# Shaping a nanobody against an Oxalobacter DUF3168 protein

Target, a DUF3168 domain-containing protein from Oxalobacter: MSLQSEFETLVGASCDNRVYPNVAPAEAEKPYLTYFRASSVPATLDMDSEEVIQLFNTVLQVDACAATYTEAVNLAHDVRMKLREWERQNKVRQEKDLYEVETGLHHVVCEISVWHP

Starting binder, a nanobody: QVQLVETGGGLVQPGGSLRLSCAASGFIDINPPMGWARQVPGKGLEWVSYILYKGLTDYQDSVKGRFTISRDNAKSTVYLQMNSLKPEDTAVYYCATVEFDFDYNKPTPSWGQGTQVTVSS

Predicted structure:
């Protein structure tokens, strides 16, 4: 199972499985989550030029998007609760608020670091 | 600076058991991934097992069912219980960990000094 599919499965219940990679459909019901991989860096342990352990640290950017600020904050909170239960070691690096004028949506944006193979 | 200290190596007969311990100190962040690798004579270095902070584990196929990795997060210590040891398990066993430096977007690995495990009649 890919990291992306695992993440979608983890947080799906928070928003009736409205979890979209990169961009939501134009007619998506609110609230919803979008996410993308902001980086993925191999953390290979080498000794004497031999590759030993290959793990990745991947940063996902996750947007909790909603018509009201309170809904966006509540969705982001639910995501953080799911992350605490996730078997993958992870850390929320930061959260910030954005307002998208063209769509009228509030965003709570989370950057999440995840360790995975 | 992260420091890793392995203990528990030694000489054991085939079919025997050993328990390795690795005490860690100096982590900048919450307990990073930890694991074990071994230097097998004539074969180079190979991974054995790793364990994540919340207990997710994985093992090399040749040790599955015989070796069990665990960690005590309060003590920053990882253990490797090795059962049903075979002569091919003879190696120097190294504790390893990797922290991630978000400022430079790169991993920062650390290794212990190693502990010898010898399985022989």
């Amino acid at each position: 199972m890919s990291l992306q599919s695992e993440f979608e499965t983890l947080v799906g219940a928070s928003c009736d499985n409205r979890v979209y990679p990169n961009v939501a459909p134009a007619e998506a019901e609110k609230p919803y989550l979008t996410y993308f991989r902001a980086s993925s860096v191999p953390a290979t342990l080498d000794m004497d030029s031999e590759e030993v352990i290959q793990l990745f640290n991947t940063v996902l950017q996750v947007d909790a998007c909603a018509a009201t600020y309170t809904e966006a904050v509540n969705l982001a909170h639910d995501v953080r609760m799911k992350l605490r239960e996730w078997e993958r070691q992870n850390k929320v690096r930061q959260e910030k608020d954005l307002y998208e004028v063209e769509t009228g949506l509030h965003h709570v944006v989370c950057e999440i670091s995840v360790w995975h193979p | 600076q992260v420091q890793l200290v392995e203990t528990g190596g030694g000489l054991v007969q085939p079919g025997g058991s050993l328990r390795l311990s690795c005490a860690a100190s100096g982590f900048i962040d919450i307990n990073p991934p930890m694991g074990w690798a071994r230097q097998v004579p004539g074969k180079g270095l190979e991974w054995v097992s790793y364990i994540l902070y919340k207990g997710l584990t994985d093992y090399q196929d040749s040790v599955k069912g015989r070796f069990t990795i665990s960690r005590d997060n309060a003590k920053s210590t990882v253990y490797l219980q090795m059962n049903s040891l075979k002569p091919e398990d003879t190696a120097v066993y190294y504790c390893a960990t990797v922290e991630f430096d978000f400022d430079y977007n790169k991993p920062t690995p650390s290794w212990g000094q190693g502990t010898q495990v010898t399985v022989s009649s």

The site was a largely hydrophobic surface around the target's Val41, Ala43, Leu55 and Trp115, bordered by polar residues such as Gln89 and Arg93. The binder's CDR1 and CDR2 lay near Leu55 and Gln89, while CDR3 reached across Trp115 toward Arg93. Residues are numbered sequentially along each chain, without an antibody numbering scheme. All structures and binding outcomes here are computed predictions, with no measurements behind them.

## The loops around the site

Trial 1 combined I30L and P107N, and predicted binding was essentially unchanged from the start. In CDR3, Pro107 had rested on the target's Ala43. Asn107 kept that contact, reached Trp115 and hydrogen-bonded to the backbone of Val41 and Pro42. Polar groups must shed water to form such bonds, which may have cancelled the benefit. Residue 30 only grazed the target either way.

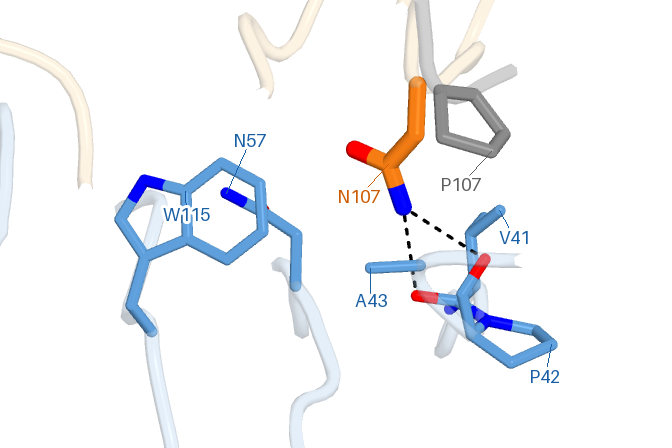
P107N beside target Val41, Pro42, Ala43 and Trp115, with the old side chain gray, the new one orange and target residues blue. Dashes in these pictures mark polar contacts in a single prediction; some don't hold up in repeat predictions, and the text doesn't count them.

Trial 2 tested L56Y, and of the two designs, the starting one was the better predicted binder. Leu56 in CDR2 had lain against the target's Glu87. The larger ring may have fitted poorly, but the variant could not be placed reliably enough to tell.

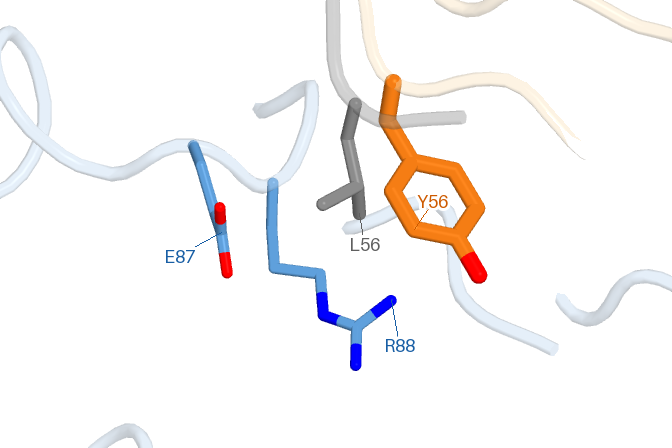
L56Y near target Glu87 and Arg88.

With F100Y and F102R in trial 3, the modelled complex was about as tight as the starting one. Both phenylalanines lay in CDR3. Tyr100 traded the target's Val41 and Trp115 for Arg93, while Arg102 put a positive charge near that same arginine. These changes looked unfavorable, and the contacts did not explain why they were tolerated.

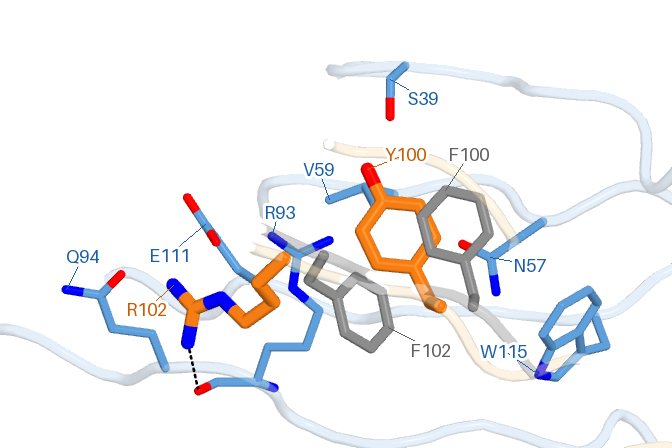
F100Y and F102R near target Asn57, Arg93 and Trp115.

In trial 4, I30L, L52I, A96I and E99V yielded a looser predicted binder. Of the replaced residues, only Leu52 had made substantial contact, with the target's Gln89. No reliable pose emerged, so the cause remained open and the starting design was kept.

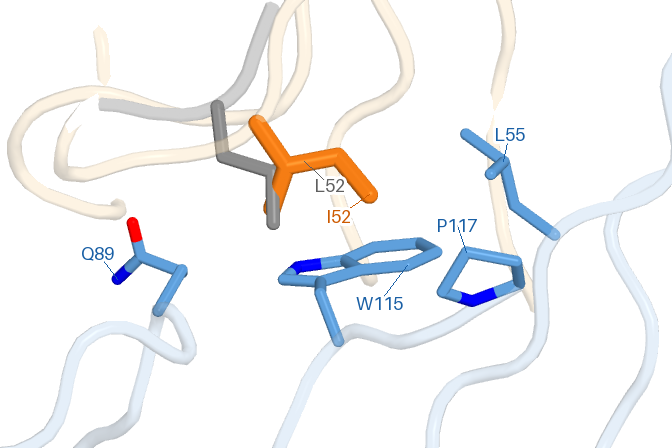
L52I near target Leu55, Gln89 and Trp115.

## The surface around Leu55 and Trp115

Introducing L52F in trial 5 improved predicted binding. Where the CDR2 leucine had met the target's Gln89, phenylalanine lay against Leu55, Trp115, His116 and Pro117. Its broad ring probably covered this surface more fully. The variant became the best design so far.

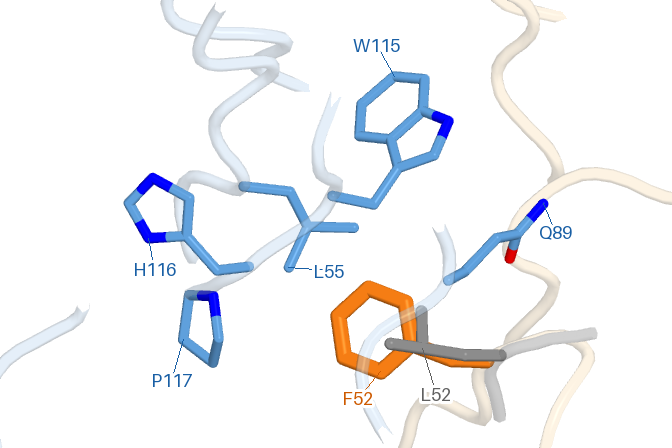
L52F among target Leu55, Gln89, Trp115, His116 and Pro117.

Trial 6 added P33L and D58Y, and predicted binding improved again. In CDR1, Leu33 kept proline's contacts with the target's Leu55 and Trp115 and added Gln89. In CDR2, Asp58 had lacked a steady partner, whereas Tyr58 hydrogen-bonded to the target's Arg88 and rested on Pro117. The pose also shifted, so neither replacement could take sole credit. Both were carried forward.

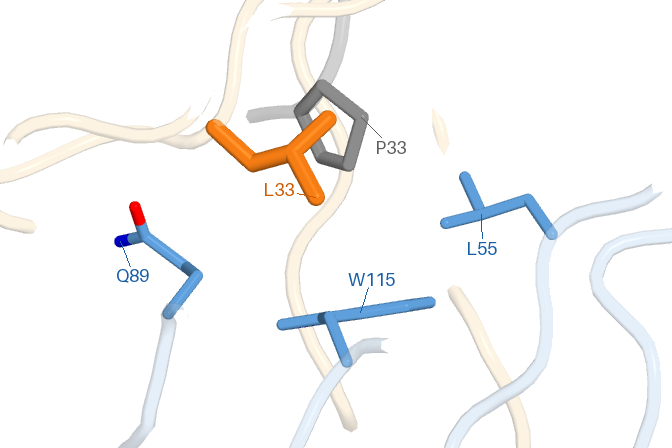
P33L beside target Leu55, Gln89 and Trp115.

## CDR3 and the target's strands

Trial 7 compared F102Y with the best design so far, and the predictions favored the existing design. Phe102 had spanned the target's Val59, Arg93, Glu111 and Ser113, but tyrosine kept only Arg93. The binder's Asp103 also lost a salt bridge to Arg93, and its Asn105 a hydrogen bond to Ser39. In this setting, the added hydroxyl apparently disturbed the loop's fit.

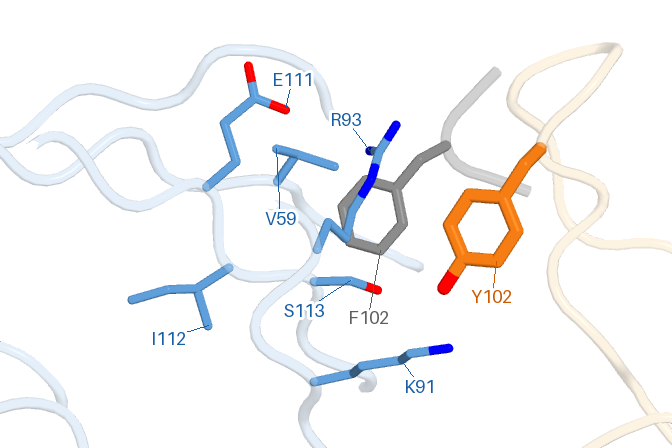
F102Y near target Val59, Arg93, Glu111 and Ser113.

With V98I, P107V and P109I in trial 8, the complex was predicted to be tighter. Ile98 extended valine's contact with the target's Trp115 to Leu55. Val107 covered Val41, Ala43 and Trp115 as proline had, and Ile109 brushed the target's Ala43 and Leu45. Better hydrophobic packing or a loop freed of these prolines could have contributed. All three replacements were kept.

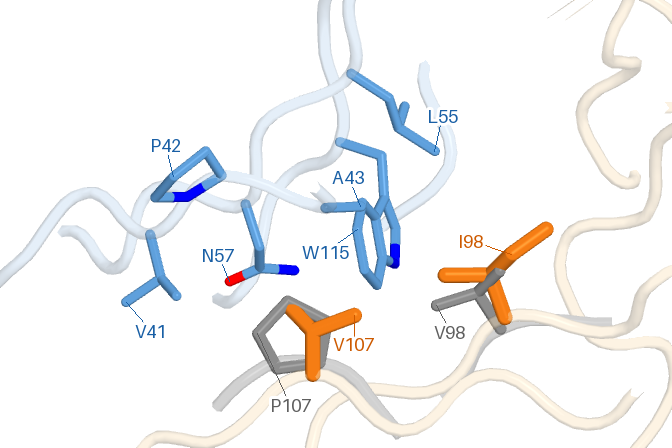
P107V and V98I near target Val41, Ala43, Leu55 and Trp115.

In trial 9, K54G, N105P and I109A yielded a looser predicted binder and were dropped. Glycine lost the hydrogen bond from Lys54 to the target's Arg84 backbone. Pro105 met the target's Val41 and Asn57 but gave up the bond to Ser39, and Ala109 made no steady contact. The pose shifted, perhaps because those polar anchors were gone.

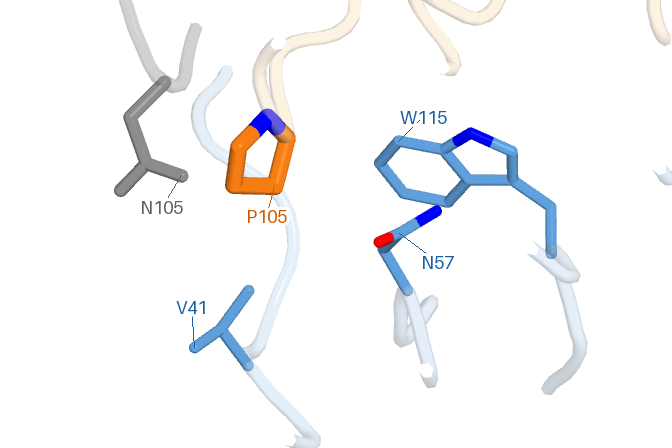
N105P near target Val41, Asn57 and Trp115, with the old binder laid onto the new pose.

Introducing Y59V and I98V in trial 10 brought no clear shift in predicted binding, so the best design so far stood. Binder residue 59 only skimmed the target's Ile53 in either form. Val98 reached Leu55 and Trp115 just as isoleucine did, suggesting that the extra carbon mattered little.

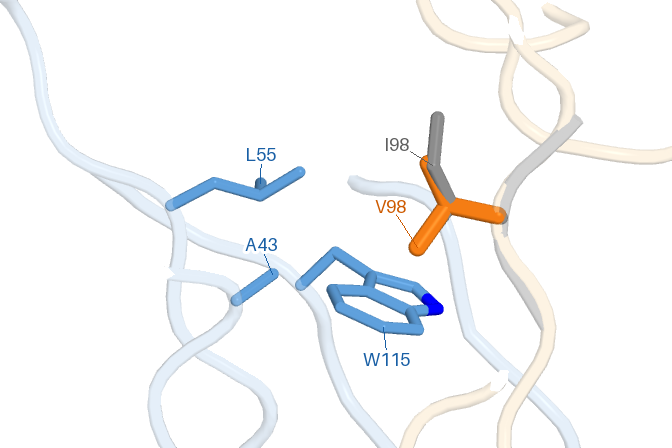
I98V beside target Ala43, Leu55 and Trp115.

## The rim from Arg84 to Arg93

Trial 11 paired K54T with I98L. Predicted binding was about the same, and neither was adopted. Thr54 hydrogen-bonded to the target's backbone at Glu87 instead of Arg84, so a short polar residue could apparently stand in for lysine. Leu98 lost the target's Leu55 but kept Trp115.

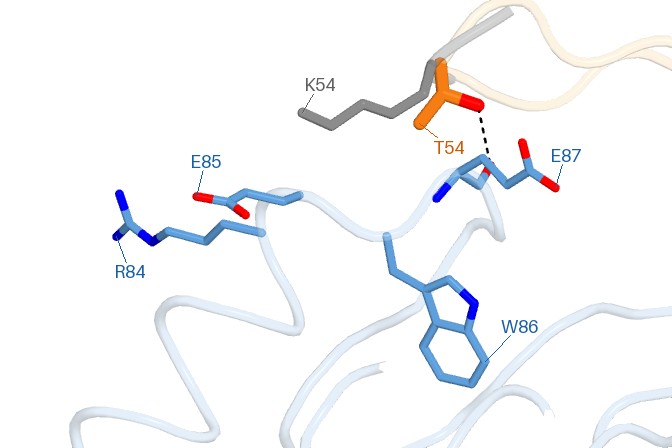
K54T beside target Arg84, Glu85, Trp86 and Glu87.

Trial 12 set P32S, Y53S and F102D against the best design so far, which was by far the better predicted binder. Asp102 abandoned the phenylalanine's broad contact with the target, including Val59, Arg93 and Ile112, and only grazed Lys91. Ser53 lost the backbone hydrogen bond to the target's Gln89, Ser32 lost proline's faint contact there, and the pose moved. Removing both aromatic rings probably cost substantial packing.

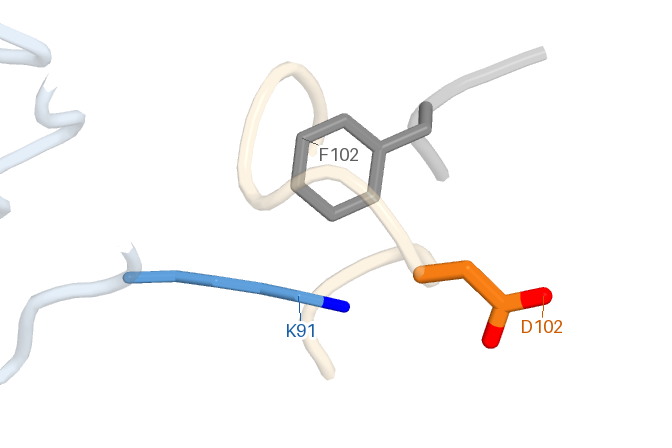
F102D near target Lys91, with the old binder laid onto the new pose.

With P32A, L33P, L56A and F100Y in trial 13, the modelled complex was much looser, and the variant was discarded. Pro33 kept the target's Trp115 but lost Leu55 and Gln89. Ala56 lost a light contact with Glu87, Tyr100 exchanged Val41 for Ser113, and Ala32 changed little. Thinner packing in CDR1 and CDR2 was a plausible cause, though no replacement was isolated.

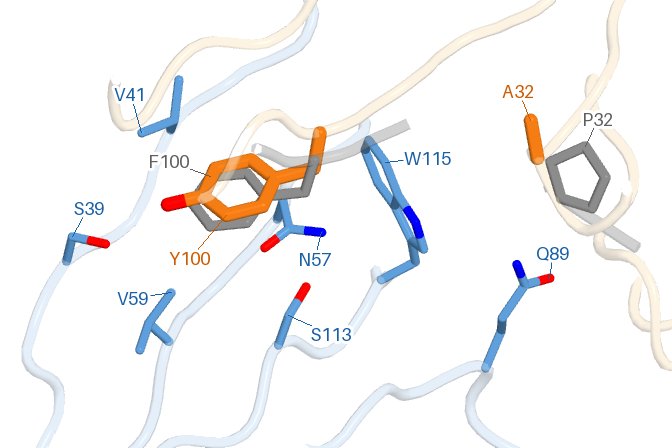
F100Y and P32A with target Val41, Asn57, Gln89, Ser113 and Trp115.

In trial 14, L33V, Y50F, Y58E and F102Y yielded a tighter predicted binder, and all were carried forward. Val33 held the target's Leu55 and Trp115 while releasing Gln89. Phe50 stayed against Ile53 and Leu55, packing against Gln54 where tyrosine had bonded to its backbone. Glu58 replaced a hydrogen bond to the target's Arg88 with a salt bridge.

Tyr102 covered less of the target than phenylalanine had, but retained Val59 and Arg93 and hydrogen-bonded to Glu111. In trial 7, the same replacement had lowered predicted binding without making that bond. Either the altered surroundings now suited it, or the other replacements outweighed its cost.

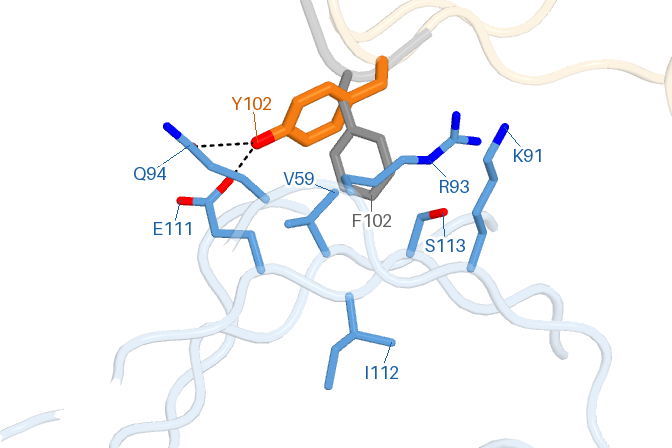
F102Y among target Val59, Arg93, Glu111 and Ser113.

## The aromatic contacts and their neighbors

Introducing F52Y in trial 15 left predicted binding about level, and Phe52 was retained. Tyrosine preserved the contacts with the target's Leu55 and Trp115 and added Gln89. The ring seemed to be what counted, with the hydroxyl merely tolerated.

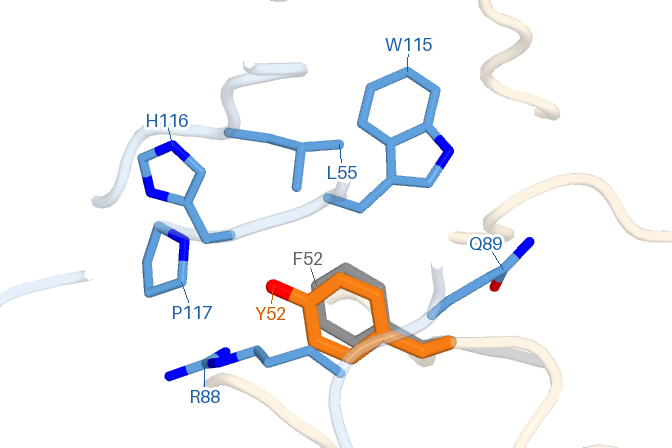
F52Y beside target Leu55, Gln89 and Trp115.

Trial 16 combined F52V, L56G and N105S, and predicted binding weakened sharply. Val52 met the target's Gln89 instead of Leu55 and Trp115. Gly56 gave up most of leucine's contact with Glu87 and Arg88, and Ser105 lost the bond to Ser39. Each smaller residue removed an interaction, so the cost may have been shared. None was kept.

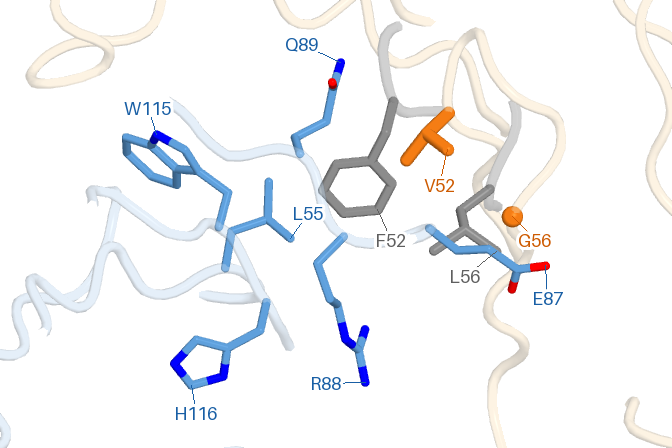
F52V and L56G near target Leu55, Glu87, Arg88, Gln89 and Trp115.

Trial 17 tested V33P, L56G, E58Y and Y102R, and the best design so far remained much the better predicted binder. Pro33 exchanged the target's Leu55 for Gln89, Gly56 had no steady contact, and Tyr58 returned to a hydrogen bond with Arg88. Arg102 kept Val59 and Arg93 and formed a salt bridge with the target's Glu111, but the combination failed despite this attractive pairing.

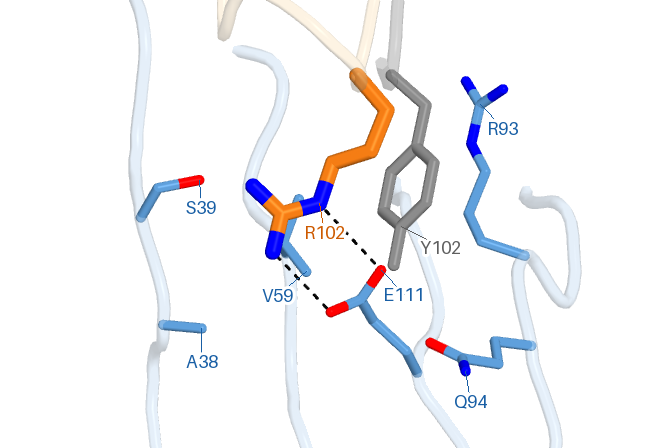
Y102R among target Val59, Arg93 and Glu111.

With Y53L, F100Y, V107A and I109F in trial 18, the complex was predicted to be looser. Leu53 kept the backbone bond to the target's Gln89 but lost the ring's packing. Tyr100 lost Val59 and Ser113, Ala107 lost Val41 and Trp115, and the binder's bonds to Glu111 and Ser39 disappeared. Phe109 settled against the target's Ala43 and Leu45, apparently too little to compensate.

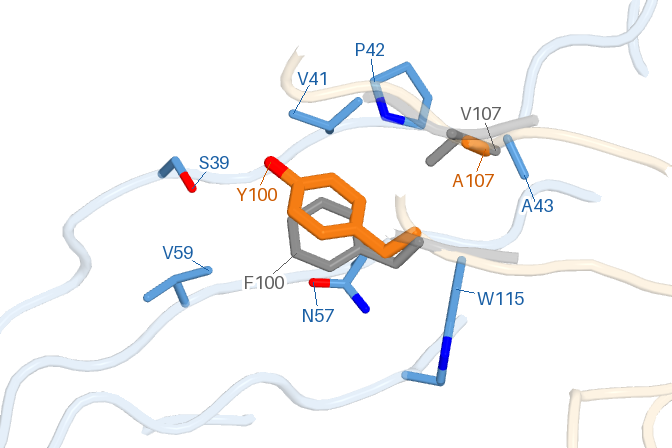
F100Y and V107A near target Val41, Ala43, Val59 and Trp115.

## What the target wants from a binder

The best design overall came from trial 14. It had a confidently modelled interface and far better predicted binding than the start.

Final binder: QVQLVETGGGLVQPGGSLRLSCAASGFIDINPVMGWARQVPGKGLEWVSFIFYKGLTEYQDSVKGRFTISRDNAKSTVYLQMNSLKPEDTAVYYCATIEFDYDYNKVTISWGQGTQVTVSS

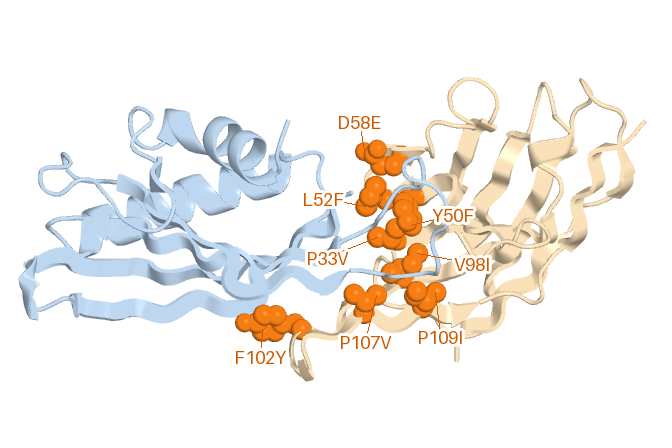
The final complex, with the target pale blue, the binder pale orange and side chains that differ from the start as orange spheres.

The predictions favored hydrophobic coverage of the target's Leu55 and Trp115. The clearest evidence was for an aromatic ring at binder position 52, either Phe or Tyr. Around it, the preferred designs had Val or Leu at 33, an aromatic residue at 50 and Val, Ile or Leu at 98. Phe100 and Val107 extended this coverage toward the target's Val41, while Phe or Tyr at 102, depending on context, lay over Val59 and Arg93.

At the rim, the predictions favored binder Glu58 opposite Arg88, a hydrogen-bond donor at 54 for the target's backbone, Asn105 opposite Ser39, Tyr53 against Gln89 and Leu56 against Glu87. Most of these preferences came from combined replacements and were therefore less certain.

The changes to avoid, by the same predictions, were Tyr at binder position 56 and combinations that shrank residues 52, 53, 56 or 102 or restored Pro33. Tyr100 appeared in no improved design. A new hydrogen bond or salt bridge did not by itself ensure better predicted binding, particularly when packing was lost elsewhere.